Fitting a nanobody to a Uma2 family endonuclease

A surface that mixes lysines with exposed hydrophobic groups and loop backbone poses a chemical problem: a binder must cover the nonpolar parts while compensating the polar ones for the water they lose. The target here, a Uma2 family endonuclease from Chloroflexota, presented such a surface to a 122-residue nanobody. All structures were computed, and every effect on binding was judged from a prediction model's assessment of the interface rather than measured.

Target sequence: MTVLEQVYTAEGLWALSHNPENYLRRFELSEGMLIEMSPASFKHGRDALKLGWFITGFVTEHKLGETTAAETGYILFKNLDGKDTVRAPDVGFISAARIPKEGLPEGYFPGAPDFAVEVISPTDQADEVQLKVMQYLKYGTRLIWLVYRKSQTVVVHTPTGSKTFDIDDILDGGDVLPGFKLAVRDIFA

Starting nanobody: EVQLVESGGGLVQPGGSLRLSCAASGFTFSDALLSWVRQAPGKGLEWIGEIGTNDVTDYNPSLKSLVTISRDNSKNTLYLQMNSLRAEDTATYYCTAFFWDYDGDFESMKYWGQGTTVTVSS

Modelled complex:
Amino acid sequence: MTVLEQVYTAEGLWALSHNPENYLRRFELSEGMLIEMSPASFKHGRDALKLGWFITGFVTEHKLGETTAAETGYILFKNLDGKDTVRAPDVGFISAARIPKEGLPEGYFPGAPDFAVEVISPTDQADEVQLKVMQYLKYGTRLIWLVYRKSQTVVVHTPTGSKTFDIDDILDGGDVLPGFKLAVRDIFA
Amino acid sequence: EVQLVESGGGLVQPGGSLRLSCAASGFTFSDALLSWVRQAPGKGLEWIGEIGTNDVTDYNPSLKSLVTISRDNSKNTLYLQMNSLRAEDTATYYCTAFFWDYDGDFESMKYWGQGTTVTVSS
């Protein structure tokens, strides 16, 4: 481990992630600082996929845009000094109006997702989760679901505030996914 | 064409207040991250703060108690409210805009205004 921190651009992250030596490693960037993600647990992967299934089903049916699974990079901000921010939510959504005319990008998506879902593991640090939420909101994400299996709750963040939903509650897609409803119970069933 | 035009600068007495405006055109204002930066005479650039597309603000910790950034998307205007002004707040104040060009080559775009000068003097 070096004493000096290495700063990464979004392009540097791409190169690092596609190096054969890093084949199974997953990374994000926060203001140029590399963050390695732990391998997902079975329950984490199950919850993320189930959420992706519900959301993608609604998005496809209503032709609202495109969804992405875990490990898909979104470039939230490119800094002139190269201290870029790239996040990879467990589920991402980009509205149809934001899809480039030439089609889906080959690399990371240039911009924050309109809706991000993060399945929170017991090892995630609260301050890091709060920073991630702040970054999503600052750079244009309009709806964030933080999913906590241990307490069977979902914390919903929007630009106007946050609210915690428990197992007996119904989640709402708001203006981002108009008409979308999902019982919290159905995530964990 | 992208344009950012600052206004509202001028001479103000110590302890006074001032609101700067930045009129924007040539891009979708509501999609931009907007910021204020200042440069005192003979000094480097100092970041004041920024406001995201969702009105989420982030401020230089040393200035947080003295400034408020807001935006009015209906008027395509960014604002900087400054209170309790001191001689050391004398500077040229710039607004900036960051946004993505989805119609082009996926490049990020960052633009600067020409600045407006604030002088804090008795």
């Amino acid at each position: 481990m070096t004493v000096l921190e290495q700063v990464y651009t979004a392009e540097g992250l791409w190169a690092l992630s596609h190096n054969p030596e890093n084949y199974l490693r997953r990374f994000e960037l926060s203001e140029g600082m590399l963050i390695e993600m732990s391998p997902a647990s079975f329950k984490h992967g199950r919850d993320a996929l189930k959420l992706g299934w519900f959301i993608t089903g609604f998005v496809t049916e209503h032709k609202l845009g495109e969804t992405t699974a875990a490990e898909t990079g979104y470039i939230l901000f490119k800094n002139l000094d190269g201290k870029d921010t790239v996040r990879a939510p467990d589920v991402g959504f980009i509205s149809a109006a934001r899809i480039p005319k030439e089609g889906l990008p080959e690399g990371y998506f240039p911009g924050a997702p309109d809706f991000a879902v993060e399945v929170i593991s017991p090892t995630d640090q609260a301050d890091e989760v709060q920073l991630k939420v702040m970054q999503y909101l600052k750079y244009g994400t309009r709806l964030i679901w933080l999913v906590y299996r241990k307490s069977q709750t979902v914390v919903v963040h929007t630009p106007t505030g946050s609210k915690t939903f428990d197992i007996d509650d119904i989640l709402d897609g708001g203006d981002v996914l108009p008409g979308f409803k999902l019982a919290v119970r159905d995530i964990f069933a | 064409e992208v344009q950012l035009v600052e206004s509202g600068g001028g001479l103000v007495q110590p302890g006074g207040s001032l609101r700067l405006s930045c009129a924007a055109s040539g891009f979708t204002f509501s999609d931009a991250l907007l910021s204020w930066v200042r440069q005192a005479p003979g000094k480097g650039l100092e970041w004041i703060g920024e406001i995201g597309t969702n009105d989420v603000t982030d401020y230089n910790p040393s200035l947080k108690s003295l400034v408020t950034i807001s935006r009015d998307n209906s008027k395509n205007t960014l604002y900087l409210q400054m209170n309790s002004l001191r001689a050391e707040d004398t500077a040229t104040y710039y607004c900036t805009a960051f946004f993505w060009d989805y119609d082009g080559d996926f490049e990020s775009m960052k633009y600067w205004g020409q600045g407006t000068t604030v002088t804090v003097s008795s």

Numbering is sequential along each chain, with no antibody scheme. Each candidate was made from the best design so far, the incumbent, and compared with it.

The first candidate carried W100F in CDR3, where the tryptophan lay against target I75, K78, P110 and G111. According to the prediction, this variant bound worse than the incumbent. It could not be placed reliably on the target. The smaller ring may have been unable to span the two target segments that the indole bridged.

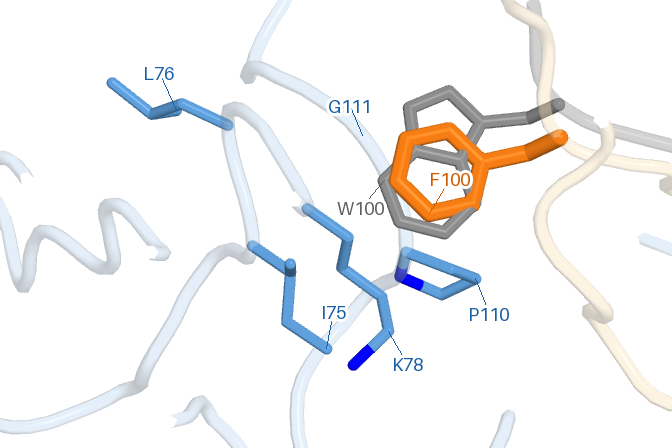
W100F is shown with the old side chain in gray, the new one in orange, and target I75, L76, K78, P110 and G111 in blue. These views use one predicted model apiece and draw its polar contacts as dashes; the discussion ignores those that don't recur across predictions.

The next candidate combined E50R in CDR2 with D103I in CDR3. E50 formed a salt bridge with target K138, while D103 had no consistent partner. The change hurt predicted binding, and no dependable complex emerged. An arginine facing a lysine would plausibly turn attraction into repulsion, although D103I may also have contributed.

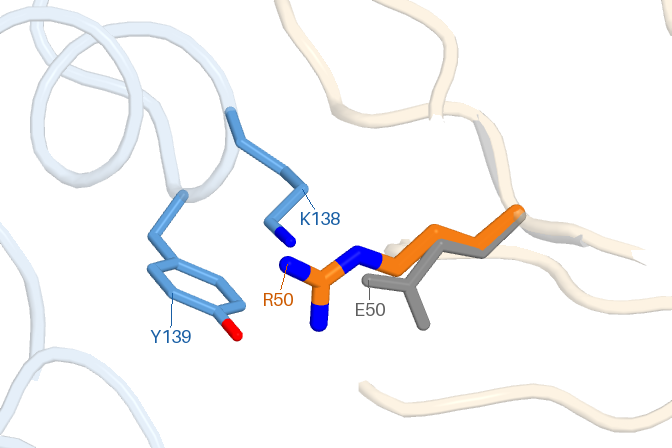
E50R is overlaid on the earlier design's pose beside target K138 and Y139.

G52K was then paired with F98Y. In CDR2, G52 just grazed target K138; in CDR3, F98 rested on target F77 and K78. Swapped into the incumbent, the pair impaired modelled binding and left the nanobody's position uncertain. A lysine in place of glycine could have crowded and repelled K138, but this comparison did not separate the two substitutions.

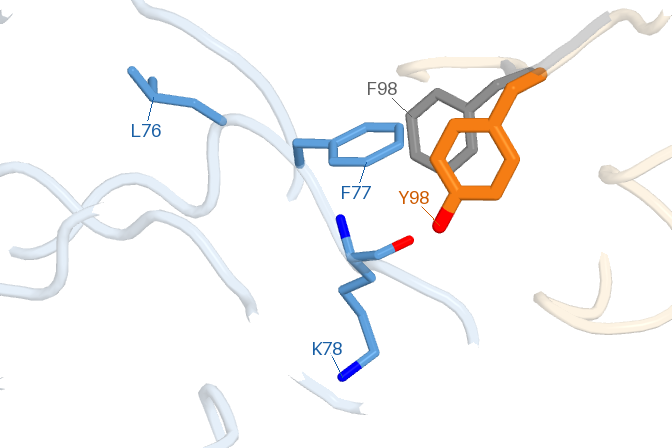
F98Y is overlaid on the earlier design's pose near target L76, F77 and K78.

K110Y replaced a CDR3 lysine that leaned on target L80. According to the prediction, it made the binder far better at holding the target. The tyrosine reached target F77 as well as L80, and binder S108 came to rest on target K78. An aromatic ring probably suited this hydrophobic patch better than a flexible, charged chain did. This candidate became the incumbent.

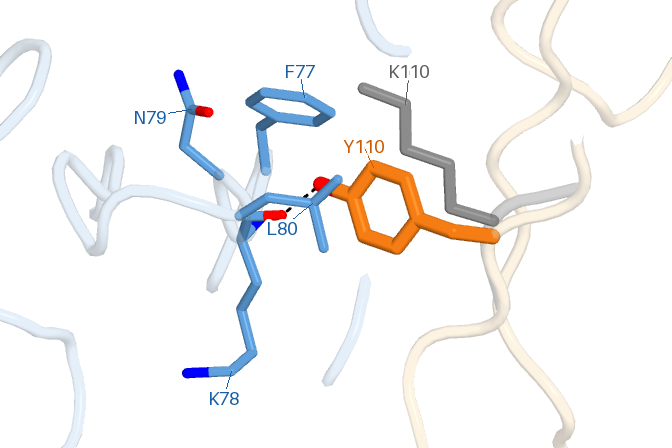
K110Y is shown with target F77, K78, N79 and L80.

Another candidate joined T53S to Y110M. In the incumbent, T53 of CDR2 only brushed target K138 and G140, while Y110 covered target F77 and L80. With both substitutions, engagement was expected to be severely impaired. The model found no convincing arrangement of the two proteins. Loss of the aromatic ring was a reasonable suspect, though the threonine's methyl group disappeared at the same time.

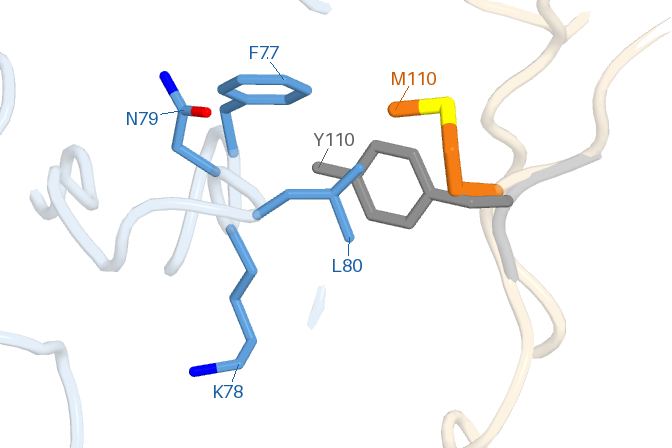
Y110M is overlaid on the earlier design's pose with target F77, K78, N79 and L80.

F106G removed a CDR3 ring that sat against target P100 and P110. The variant was predicted to bind better than the incumbent, and replaced it. Glycine scarcely reached the prolines, and binder S108 lost its packing on target K78. However, binder Y102 gained packing against target R98 and F109, plus a main-chain hydrogen bond with target K101. Less bulk or more backbone freedom may have let the loop settle more favorably.

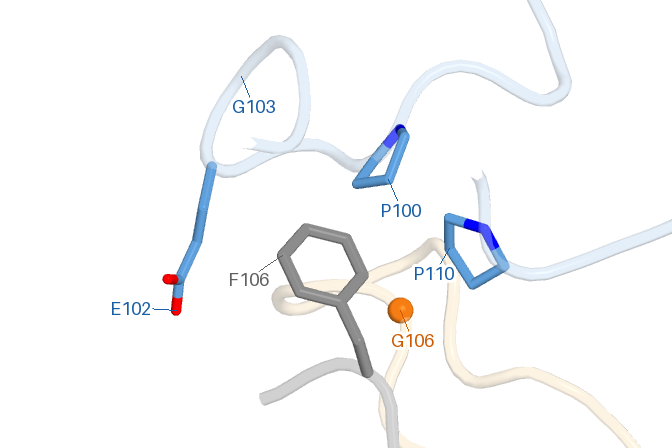
F106G is shown with target P100, E102, G103 and P110.

F98Y was next tested alone, adding a hydroxyl to the ring that touched target F77 and K78. The change hurt computed binding. Tyrosine kept the contact with F77 but exchanged packing on K78 for a hydrogen bond to its backbone. That bond perhaps failed to repay the cost of taking the hydroxyl out of water, and phenylalanine stayed.

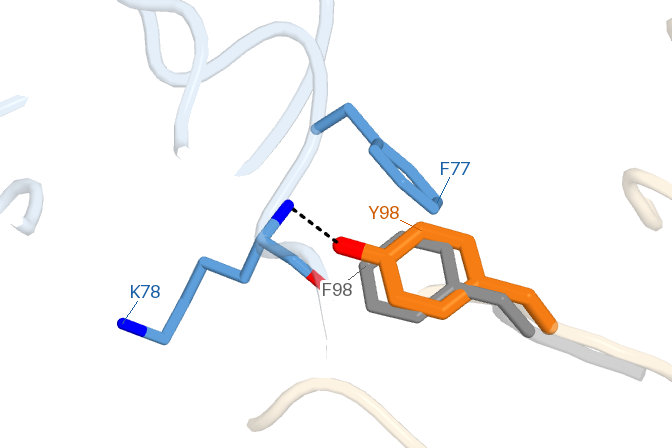
F98Y is shown beside target F77 and K78.

E50A removed the glutamate that both lay against target K138 and paired with its charge. Introduced into the incumbent, it greatly impaired predicted binding. The nanobody adopted a different pose, with the alanine against target F77. Since nothing else had been substituted, the result suggested that the salt bridge helped to fix the orientation of the whole binder.

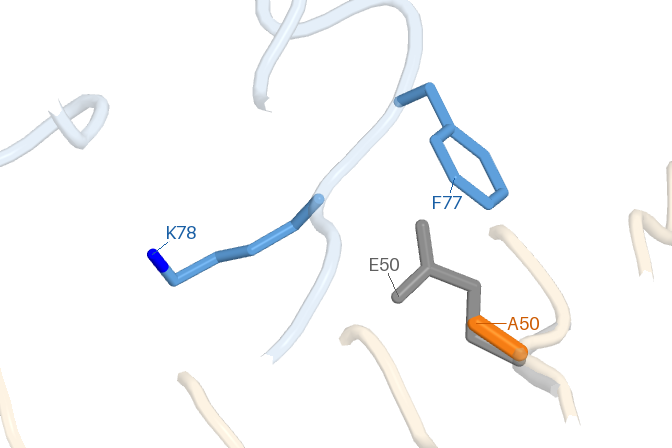
E50A is shown near target F77 and K78, with the old binder overlaid on the new pose.

Two CDR3 substitutions, D105N and S108A, came together. D105 touched target E102, placing two negative charges close together, and S108 made only glancing contact with target K78. According to the prediction, the pair made the binder better at holding the target. N105 still touched E102, and A108 packed against K78. Binder Y110 also gained packing on K78 and a hydrogen bond to its backbone, while binder F98 lost contact with that lysine. Relief of repulsion and closer packing could each have helped, and both substitutions were carried forward.

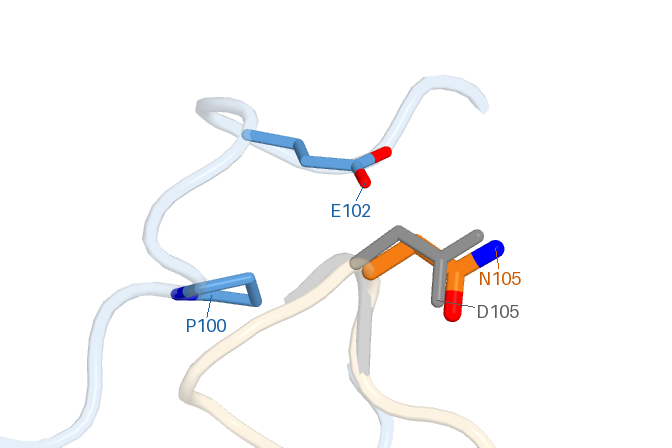
D105N is shown with target P100 and E102.

G106F returned phenylalanine to the position where glycine skimmed target P100 and P110. With the ring restored, engagement was expected to be impaired. F106 packed against both prolines and binder F98 regained target K78, but binder Y102 lost its packing on target R98. Binder Y102 and G104 also lost their main-chain hydrogen bonds to target K101. In two backgrounds, then, the ring appeared to make its contacts at its neighbors' expense.

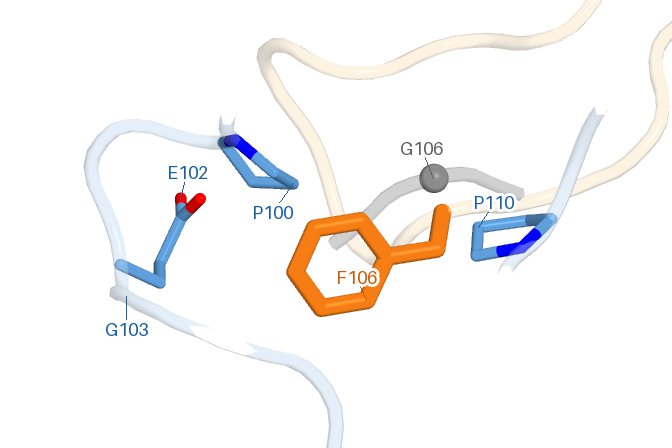
G106F is shown with target P100, E102, G103 and P110.

A108E and Y110M altered two residues that packed against target K78; the tyrosine also bonded to its backbone and touched target L80. The variant was predicted to bind worse than the incumbent. E108 lay against K78 without forming a salt bridge, and M110 kept only L80. Elsewhere, binder N54 and F98 gained packing, while binder D58 approached the like charge of target E31. Losing the tyrosine's hold on K78 was a likely cause, although the glutamate could have shared responsibility.

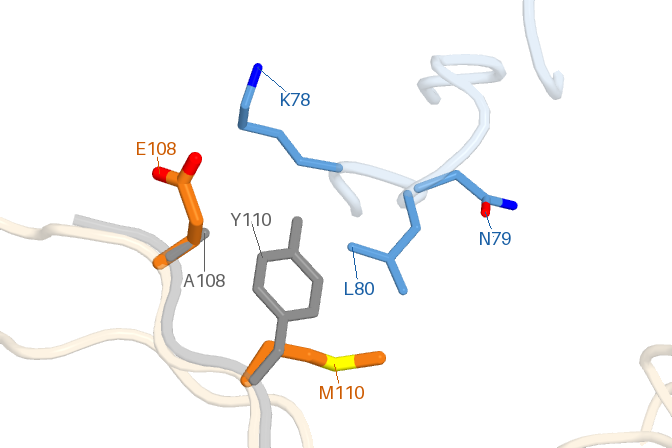
Y110M and A108E are shown with target K78, N79 and L80.

E50G and Y102V changed both CDR2 and CDR3. E50 paired with target K138. Y102 nestled among target R98, P100, F109 and P110, hydrogen bonding to R98 and to the backbones of K101 and P110. The change badly hurt predicted binding. In an altered pose, G50 hardly reached target F77 and V102 touched only target E102. Removing E50 had already proved costly alone, so the tyrosine's share remained uncertain.

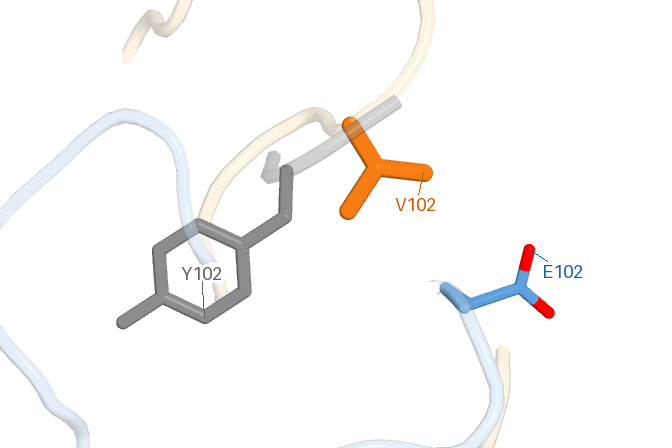
Y102V is shown near target E102, with the old binder overlaid on the new pose.

V56I was combined with F98H. V56 in CDR2 contacted target L137, K138 and P159, and F98 contacted target F77. Swapped into the incumbent, the pair left predicted binding about the same. Both new side chains kept those partners, although L33 in the binder's CDR1 lost contact with F77. The two positions seemed to tolerate broadly similar shapes, but with no clear gain the incumbent was retained.

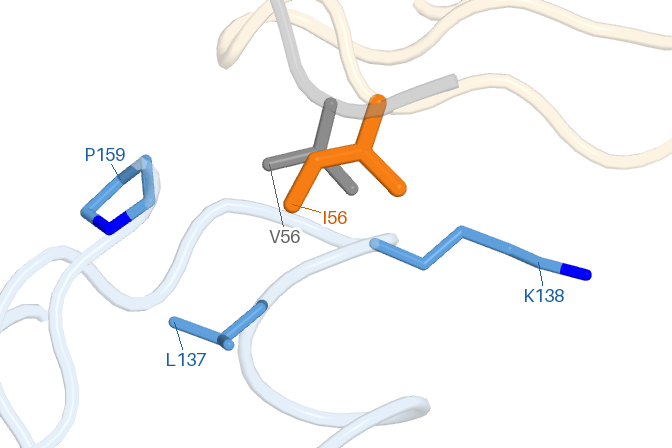
V56I is shown with target L137, K138 and P159.

T53V and N105F replaced two polar side chains: T53 lightly touched target G140, and N105 rested on target E102. According to the prediction, they made the binder better at holding the target. V53 packed against target Y139 and G140 and made a main-chain hydrogen bond with target K138, while F105 stayed on E102. Binder L33 gained packing on K138 as binder D58 lost it. The new contacts suggested a snugger fit around the valine, though neither substitution was tested alone. Both were kept.

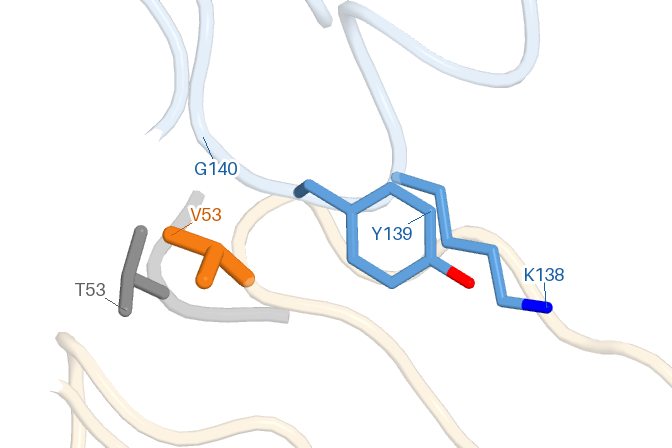
T53V is shown with target K138, Y139 and G140.

N54E was tried with F105R. N54 in CDR2 hydrogen bonded to the backbones of target L137 and T141 and packed against L137 and P159; F105 lay on target E102. With this pair, engagement was expected to be greatly impaired, and no reliable placement was found. Glutamate lacks the hydrogen bond donor of an amide, which may have mattered, but an effect of F105R could not be excluded.

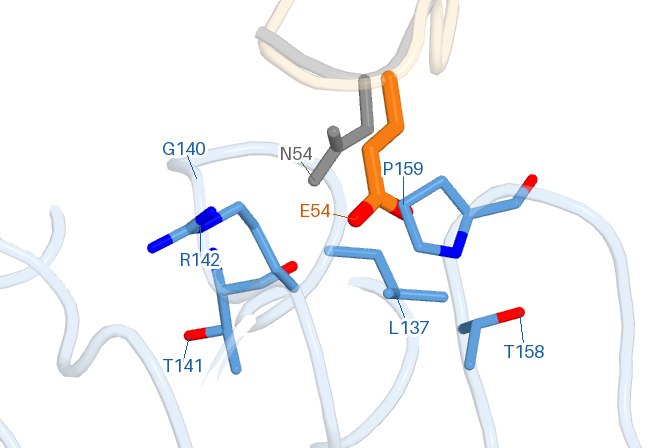
N54E is overlaid on the earlier design's pose near target L137, T141, R142 and P159.

N54R changed only that asparagine, the partner of target L137, T141 and P159. The variant was predicted to bind worse than the incumbent. Arginine kept P159 but lost both hydrogen bonds and lay against the like-charged target R142, while binder V53 lost target Y139. Since candidates with either charge here fared worse, the position probably favored a short, neutral amide.

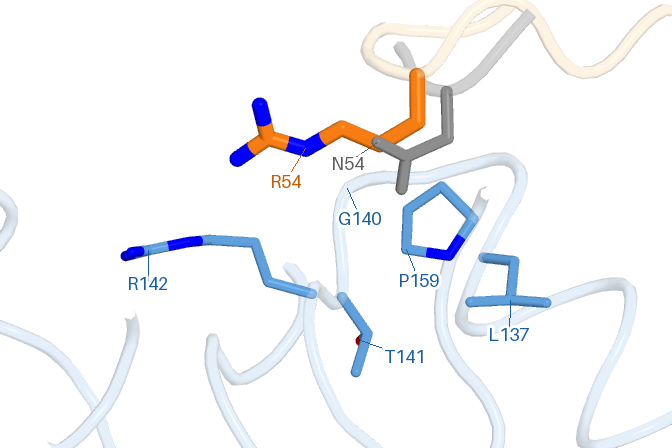
N54R is shown with target L137, G140, T141, R142 and P159.

The best design overall carried T53V, D105F, F106G, S108A and K110Y relative to the start. It was predicted to bind far better than the starting nanobody, and its interface was modelled with confidence.

Final nanobody: EVQLVESGGGLVQPGGSLRLSCAASGFTFSDALLSWVRQAPGKGLEWIGEIGVNDVTDYNPSLKSLVTISRDNSKNTLYLQMNSLRAEDTATYYCTAFFWDYDGFGEAMYYWGQGTTVTVSS

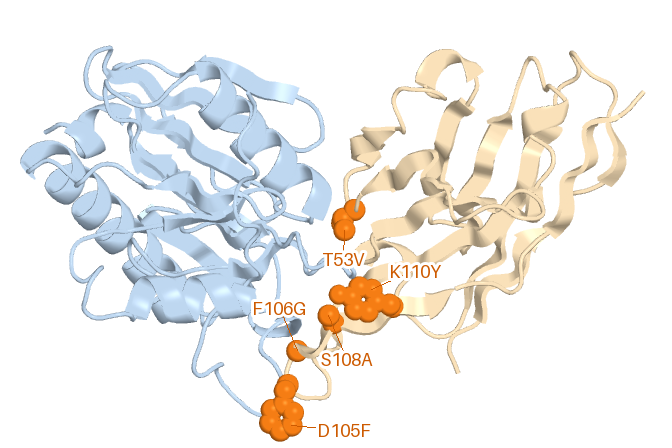
The final complex is shown with the target in pale blue, the binder in pale orange, and side chains that differ from the start as orange spheres.

Taken together, the predictions favored a binder that surrounded target K138 with acids at positions 50 and 58 and nonpolar side chains at 33, 53 and 56, with asparagine at 54 to bond to the neighboring target backbone. In CDR3 they favored aromatic residues: phenylalanine at 98 against target F77, tryptophan at 100 between target I75 and P110, tyrosine at 102 beside target R98 and F109, and tyrosine at 110 against target L80 and the K78 backbone. Glycine at 106 appeared to let the loop bond to the backbone of target K101. Support for valine at 53, an uncharged residue at 105 and alanine at 108 came only from paired substitutions, and the case for positions 33, 56, 58 and 102 rested mainly on modelled contacts.

The changes to avoid, by these predictions, were removing the acid at 50, shrinking the ring at 100, adding a hydroxyl at 98, placing a ring at 106, and putting a long, charged side chain at 54 or a lysine at 110.